Target, an Actinomycetes restriction endonuclease (possibly one domain of it): MRPNTHTVLYDPHGYFGAELPLDRVPYERLITAVLSWTDPATLPPHDYEQIALQLTGHARAVATDVRHHTDLLDDKSGPRALAEIILAEAQRRLDASHKGTLACVQNRARLVRALYERLDRLQPAPGDRTA

Starting nanobody: QVQLVESGGGLVQAGGSLRLSCAASGFTSRVYLTHWYRQAPGKEREWVAAIANNGDRTHYADSVKGRFTISRDNAKNTVYLQMNSLKPEDTAVYYCNVVLILQDFELAEYWGQGTQVTVSS

The site was mostly helical, covering target residues from G78 to R93 and from N107 to R118, with the D75–S77 loop at one edge. Hydrophobic L82, I85, I86 and L111 lay among charged residues such as K76, E84, E89 and R93. Nanobody numbering here is sequential along the chain. All structures were computer models, and every outcome was predicted by scoring them, with nothing measured. Each design was compared with its parent, the best sequence up to that point.

V99F+F105Y scored far below the parent. In CDR3, V99 had rested against target L82, while F105 had covered target I86, E89, A90, R93, L111 and A114. The variant had no reliable pose, so its contacts were unknown. A ring at 99 may have been too bulky, or the tyrosine hydroxyl may have been awkward to bury.

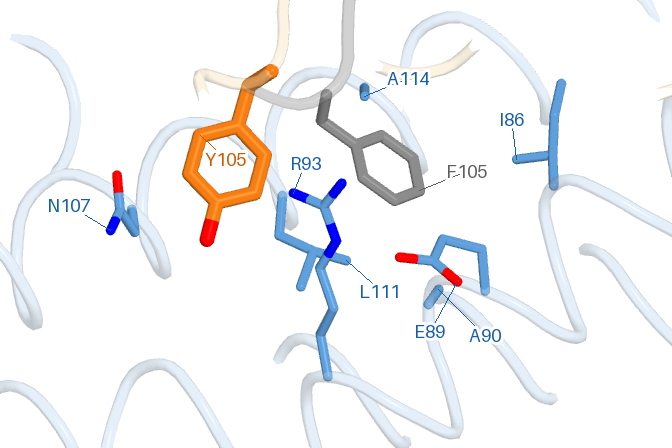
F105Y laid onto the parent's pose near target I86, R93 and L111, with the old side chain gray, the new one orange and target residues blue. These views use one predicted model apiece and draw its polar contacts as dashes; some don't hold up in repeat predictions, and the text doesn't count them.

A52L+Q103Y+F105L also scored far below the parent, and the model could not place it with confidence. A52 in CDR2 had touched target I85, and Q103 had made a backbone hydrogen bond to target R93. Crowding at 52 and a poorer fit at 105 were both plausible, but the three substitutions could not be separated.

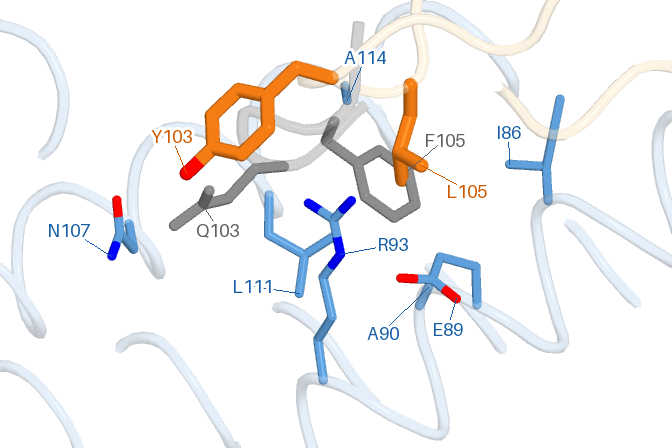
F105L and Q103Y with target I86, R93, N107 and L111.

N53D alone scored below the parent and left the pose uncertain. N53, in CDR2, had no steady contact with the target, so no lost interaction explained this. The new negative charge may have been unwelcome near a helix carrying target E84 and E89, or it may have altered the loop.

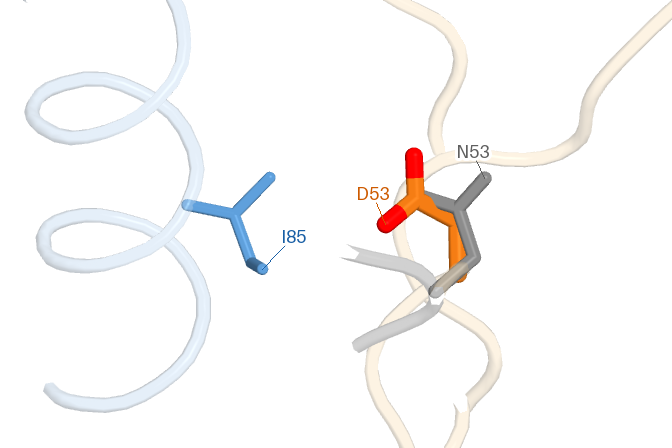
N53D beside target I85.

With R57Y+L107F, the design scored far below the parent. R57 in CDR2 had formed a salt bridge with target E84, and L107 in CDR3 had leaned on target I86. Tyrosine could not supply that positive charge, and phenylalanine needed more room than leucine. Either could have cost the design its well-defined pose.

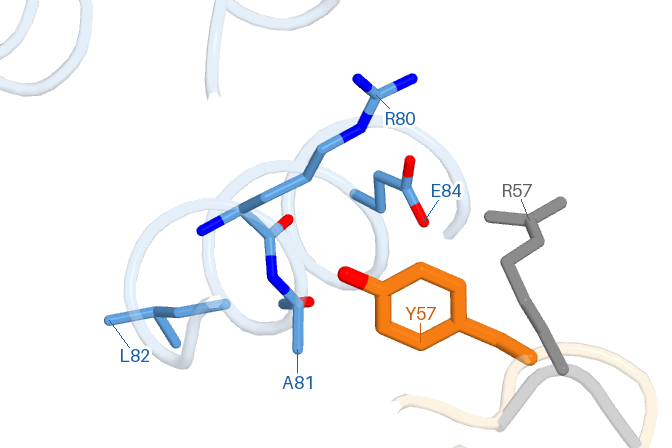
R57Y laid onto the parent's pose near target R80, A81 and E84.

R57G+L102H+F105L scored far below the parent too, with no dependable model of the complex. Glycine removed the side chain that paired with target E84, histidine replaced a CDR3 leucine that made a backbone hydrogen bond to target R93, and the broad ring at 105 was gone. The blame could not be assigned to any one of them.

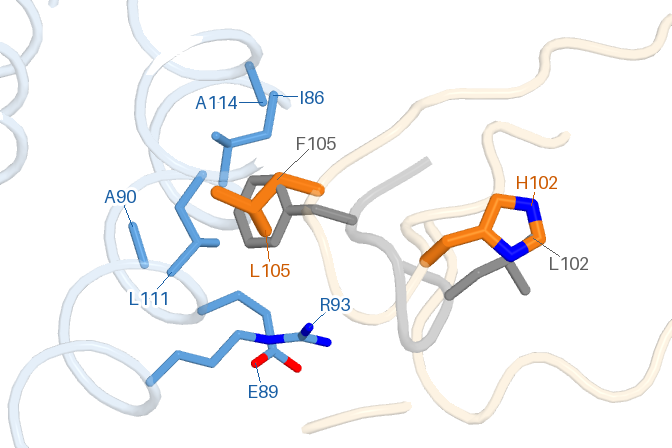
F105L and L102H with target I86, E89, R93 and L111.

The single substitution V99A scored far below the parent and gave no trustworthy pose. Alanine lacked the two methyl groups of the valine that had met target L82. That seemed a small contact for so large an effect, so valine may also have supported the base of CDR3.

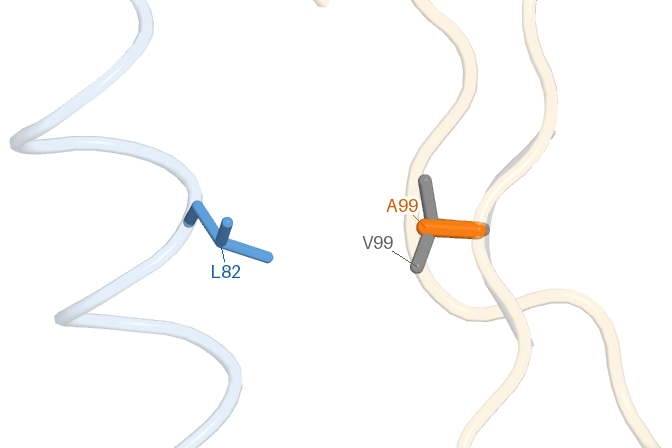
V99A beside target L82.

F105M scored above the parent and was carried forward. Methionine kept the contacts with target R93, L111 and A114 but gave up those with I86, E89 and A90, while binder L107 picked up target L82. A slimmer, flexible hydrophobic side chain may have let CDR3 settle more comfortably against the helices, even though it touched less of the target itself.

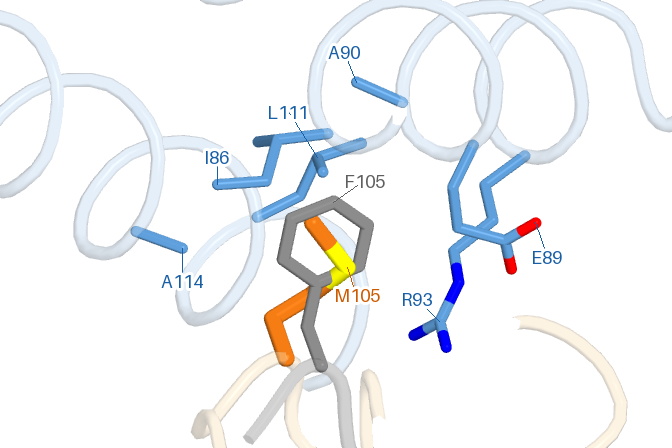
F105M among target I86, E89, A90, R93, L111 and A114.

L33D+A52Y scored far below the new parent, without a convincing pose. L33 in CDR1 had sat on target A81, L82 and I85, a nonpolar patch with nothing to compensate a buried carboxylate. A52 had only grazed target I85, but tyrosine was a large addition there. Both were plausible causes.

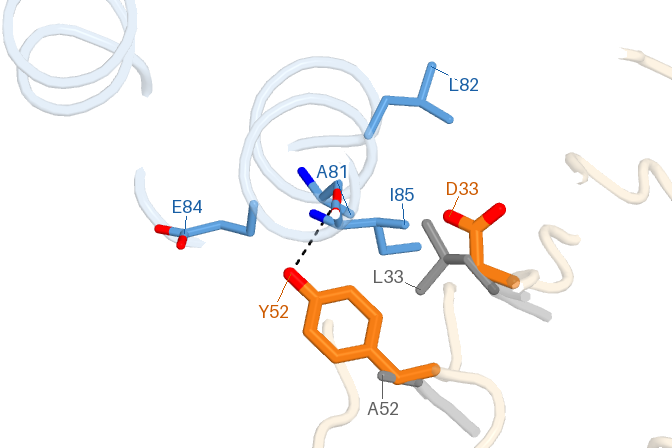
L33D and A52Y with target A81, L82, E84 and I85.

For R30Q+Y32V+I101H, the score fell far below the parent's, and the binding arrangement was unresolved. In CDR1, R30 had been near the like charge of target R92, and Y32 had just brushed target I85. I101 in CDR3 had packed against target I85, I86 and E89. Putting polar histidine on those isoleucines was my main suspect, though it was not tested alone.

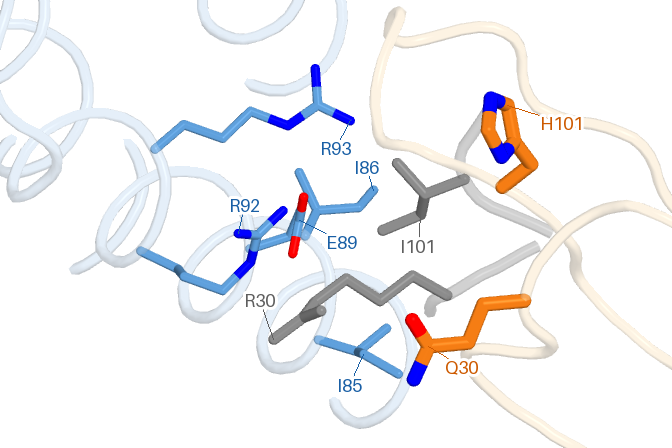
I101H and R30Q laid onto the parent's pose near target I85, I86, E89 and R92.

E106P+A108P scored far below the parent and could not be docked reliably. Binder E106 had been near the like charge of target E117, and A108 had no consistent target contact. Removing a repulsion might have helped, but two prolines restricted the backbone and removed its amide hydrogens, probably distorting CDR3 on either side of L107.

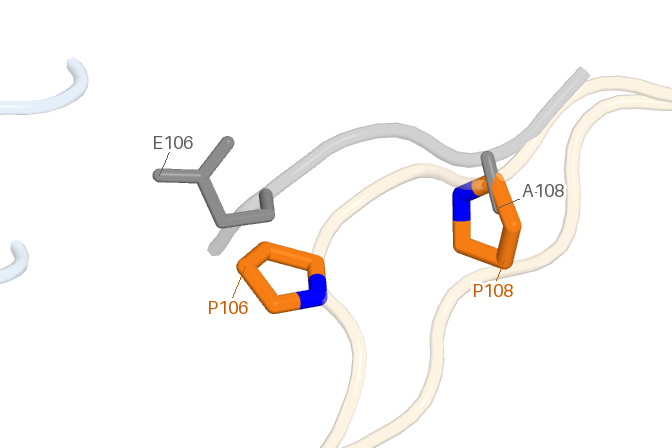
E106P and A108P laid onto the parent's pose, with no target residue close enough to draw.

Y32H+Q103W scored far above the parent and replaced it. H32 only skimmed target I85, as tyrosine had. W103 kept the backbone hydrogen bond to target R93 and added packing against target R110, an arginine offering a good surface for an indole ring. Elsewhere, binder H35 gained contact with target G78, and binder D62 was no longer close to the like charge of target D74. Tryptophan was the likelier contributor, but neither substitution was isolated.

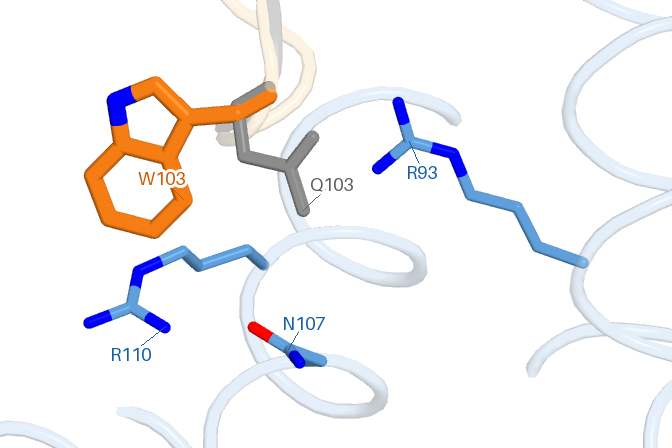
Q103W with target R93, N107 and R110.

M105L scored far below this parent, and the pose became unreliable. Methionine had reached target R93, L111 and A114. Leucine was also hydrophobic, but shorter and branched. Since both phenylalanine and methionine had supported a pose, reach and shape seemed to matter here. The result also made leucine a stronger suspect in the two earlier F105L designs.

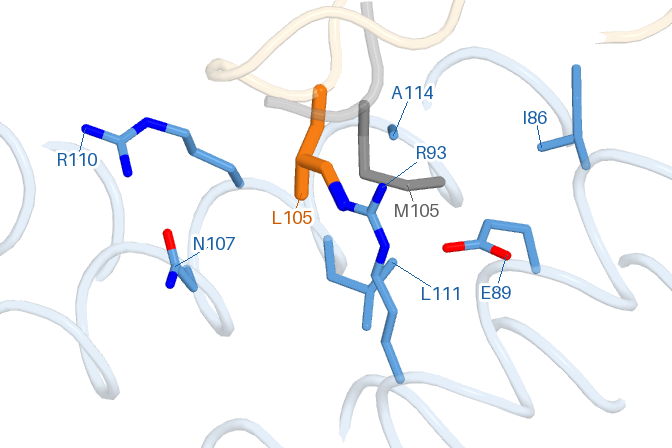
M105L near target I86, R93, L111 and A114.

N53Q scored about level with the parent, which was kept. N53 had by then made a glancing contact with target I85. Glutamine made no steady contact, and binder V31 also lost its packing on I85. Tolerance of this neutral amide fitted the idea that charge had been the trouble with N53D, although the parents differed.

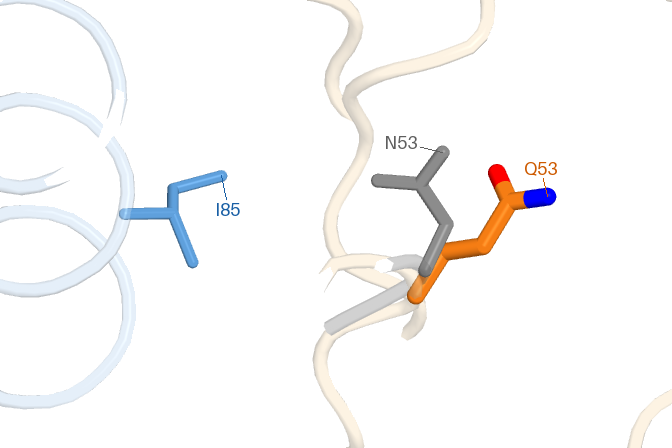
N53Q beside target I85.

L102W+W103Q+M105D scored far below the parent, with no credible pose. It enlarged residue 102, removed the indole that lay on target R110, and put a charge where methionine had met target L111 and A114. The backbone hydrogen bonds from 102 and 103 to target R93 needed no particular side chain in principle, but they did need the loop to hold its shape.

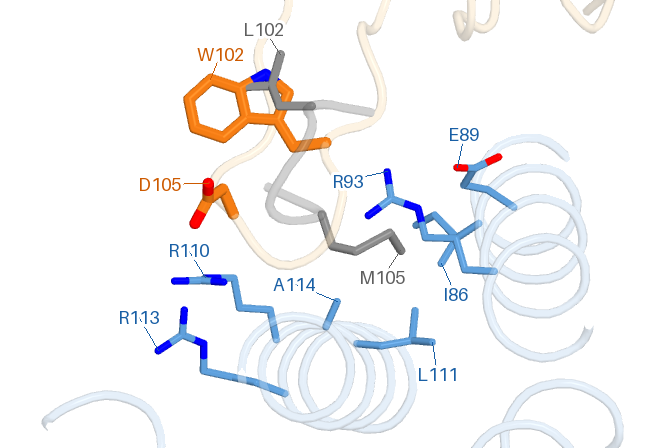
M105D and L102W laid onto the parent's pose near target R93, R110, L111 and A114.

N54V+G55N+R57K, all in CDR2, scored above the parent and became the next one. K57 preserved the salt bridge with target E84. V54 lost asparagine's faint contact with target A88, and position 55 had no steady contact before or after. Binder V31 also lost its packing on target I85 and E89, and V99 lost target L82. These contacts did not explain the gain, though they showed that lysine could serve at 57 and that the V31 and V99 contacts were dispensable in this design.

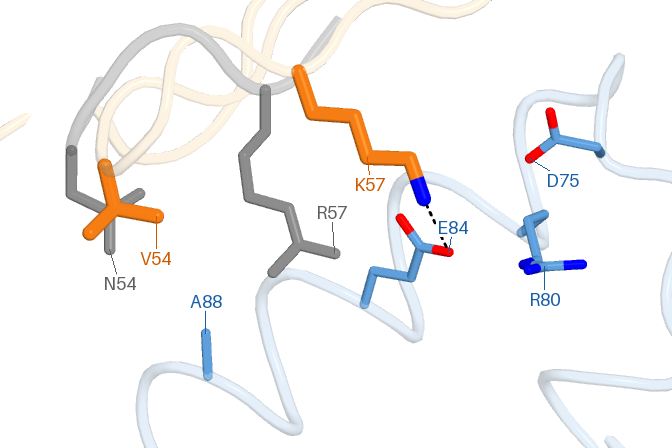
R57K and N54V with target D75, R80, E84 and A88.

H32N+E109T scored roughly the same as the parent and was not kept. H32 had lightly touched target I85 and E89, while asparagine brushed only I85. Position 109 in CDR3 made no steady contact with either side chain. Little of the interface appeared to depend on histidine at 32.

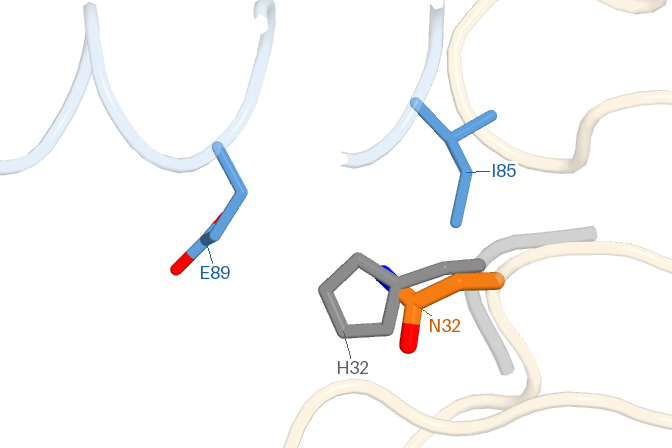
H32N near target I85 and E89.

S29D+D56G left the score essentially unchanged, so the parent stayed. Neither position 29 in CDR1 nor 56 in CDR2 contacted the target consistently, before or after. Moving a negative charge between these peripheral positions apparently mattered little.

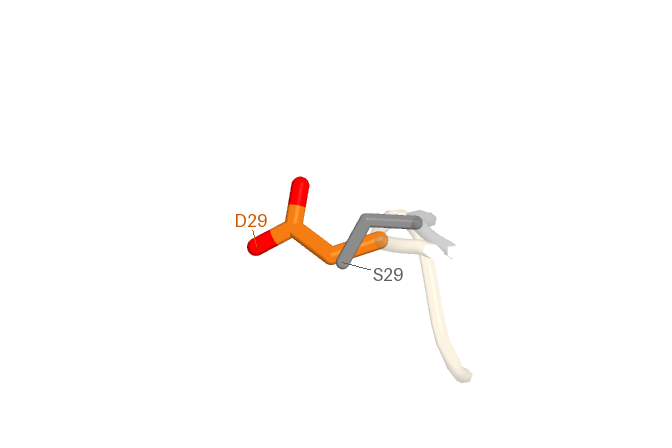
S29D, with no target residue close enough to draw.

L33G+I101F scored below the parent. L33 had covered target A81, L82 and I85, whereas glycine scarcely reached I85. F101 retained target I86 and E89 but lost I85. Binder H32 gained packing on target E89, H35 moved from target G78 to A81, and R30 came near the like charge of target R92. Both backbone hydrogen bonds to target R93 disappeared. The larger ring may have displaced CDR3, or removing leucine may have let the whole nanobody shift.

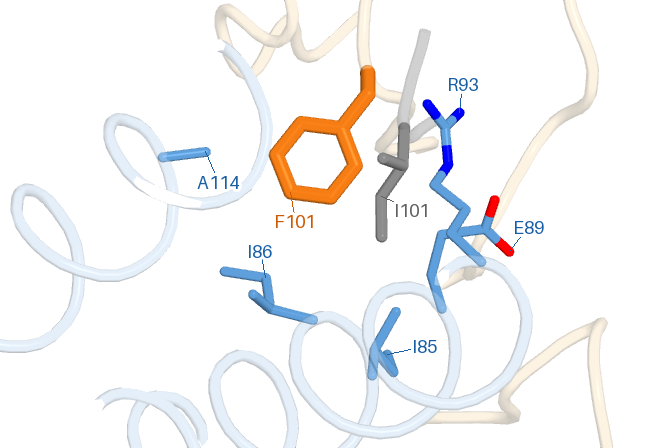
I101F with target I85, I86, E89 and R93.

The best design overall carried Y32H+N54V+G55N+R57K+Q103W+F105M. It scored far above the starting nanobody and had a confidently predicted interface.

Final sequence: QVQLVESGGGLVQAGGSLRLSCAASGFTSRVHLTHWYRQAPGKEREWVAAIANVNDKTHYADSVKGRFTISRDNAKNTVYLQMNSLKPEDTAVYYCNVVLILWDMELAEYWGQGTQVTVSS

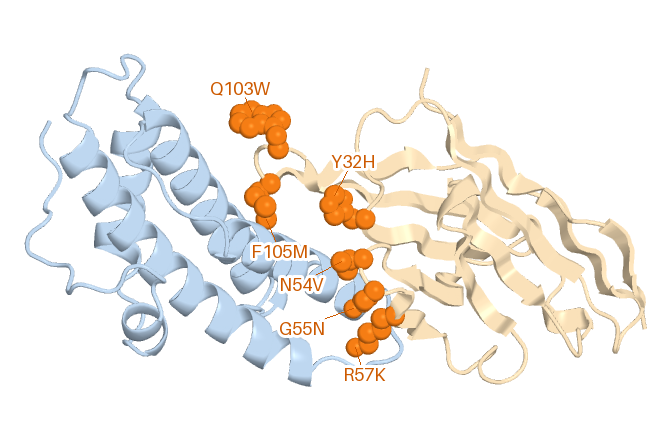
The whole final complex, with the target pale blue, the binder pale orange and side chains that differ from the start as orange spheres.

For this target, the predictions favored aliphatic side chains over the A81–I86 patch, supplied by binder L33, I101 and L107. They favored methionine at 105 against target R93, L111 and A114, and a CDR3 shape that kept the backbone hydrogen bonds from 102 and 103 to target R93. Tryptophan at 103, lying on target R110, belonged to the design with the largest predicted gain. Around this core, lysine or arginine at 57 paired with target E84. In the final model, binder H59 also hydrogen-bonded to target E84 and the D75 backbone, W47 covered target K76–G78, and D62 paired with target K76, though none of those three was varied.

The clearest things to avoid were leucine at 105, alanine at 99 and aspartate at 53, each unfavorable alone. Evidence from combined substitutions also argued against polar or charged residues on the hydrophobic patches, extra bulk at 52, 99, 101 or 107, losing the positive charge at 57, and prolines at 106 and 108. Positions 29, 32, 56 and 109 looked the most open to change.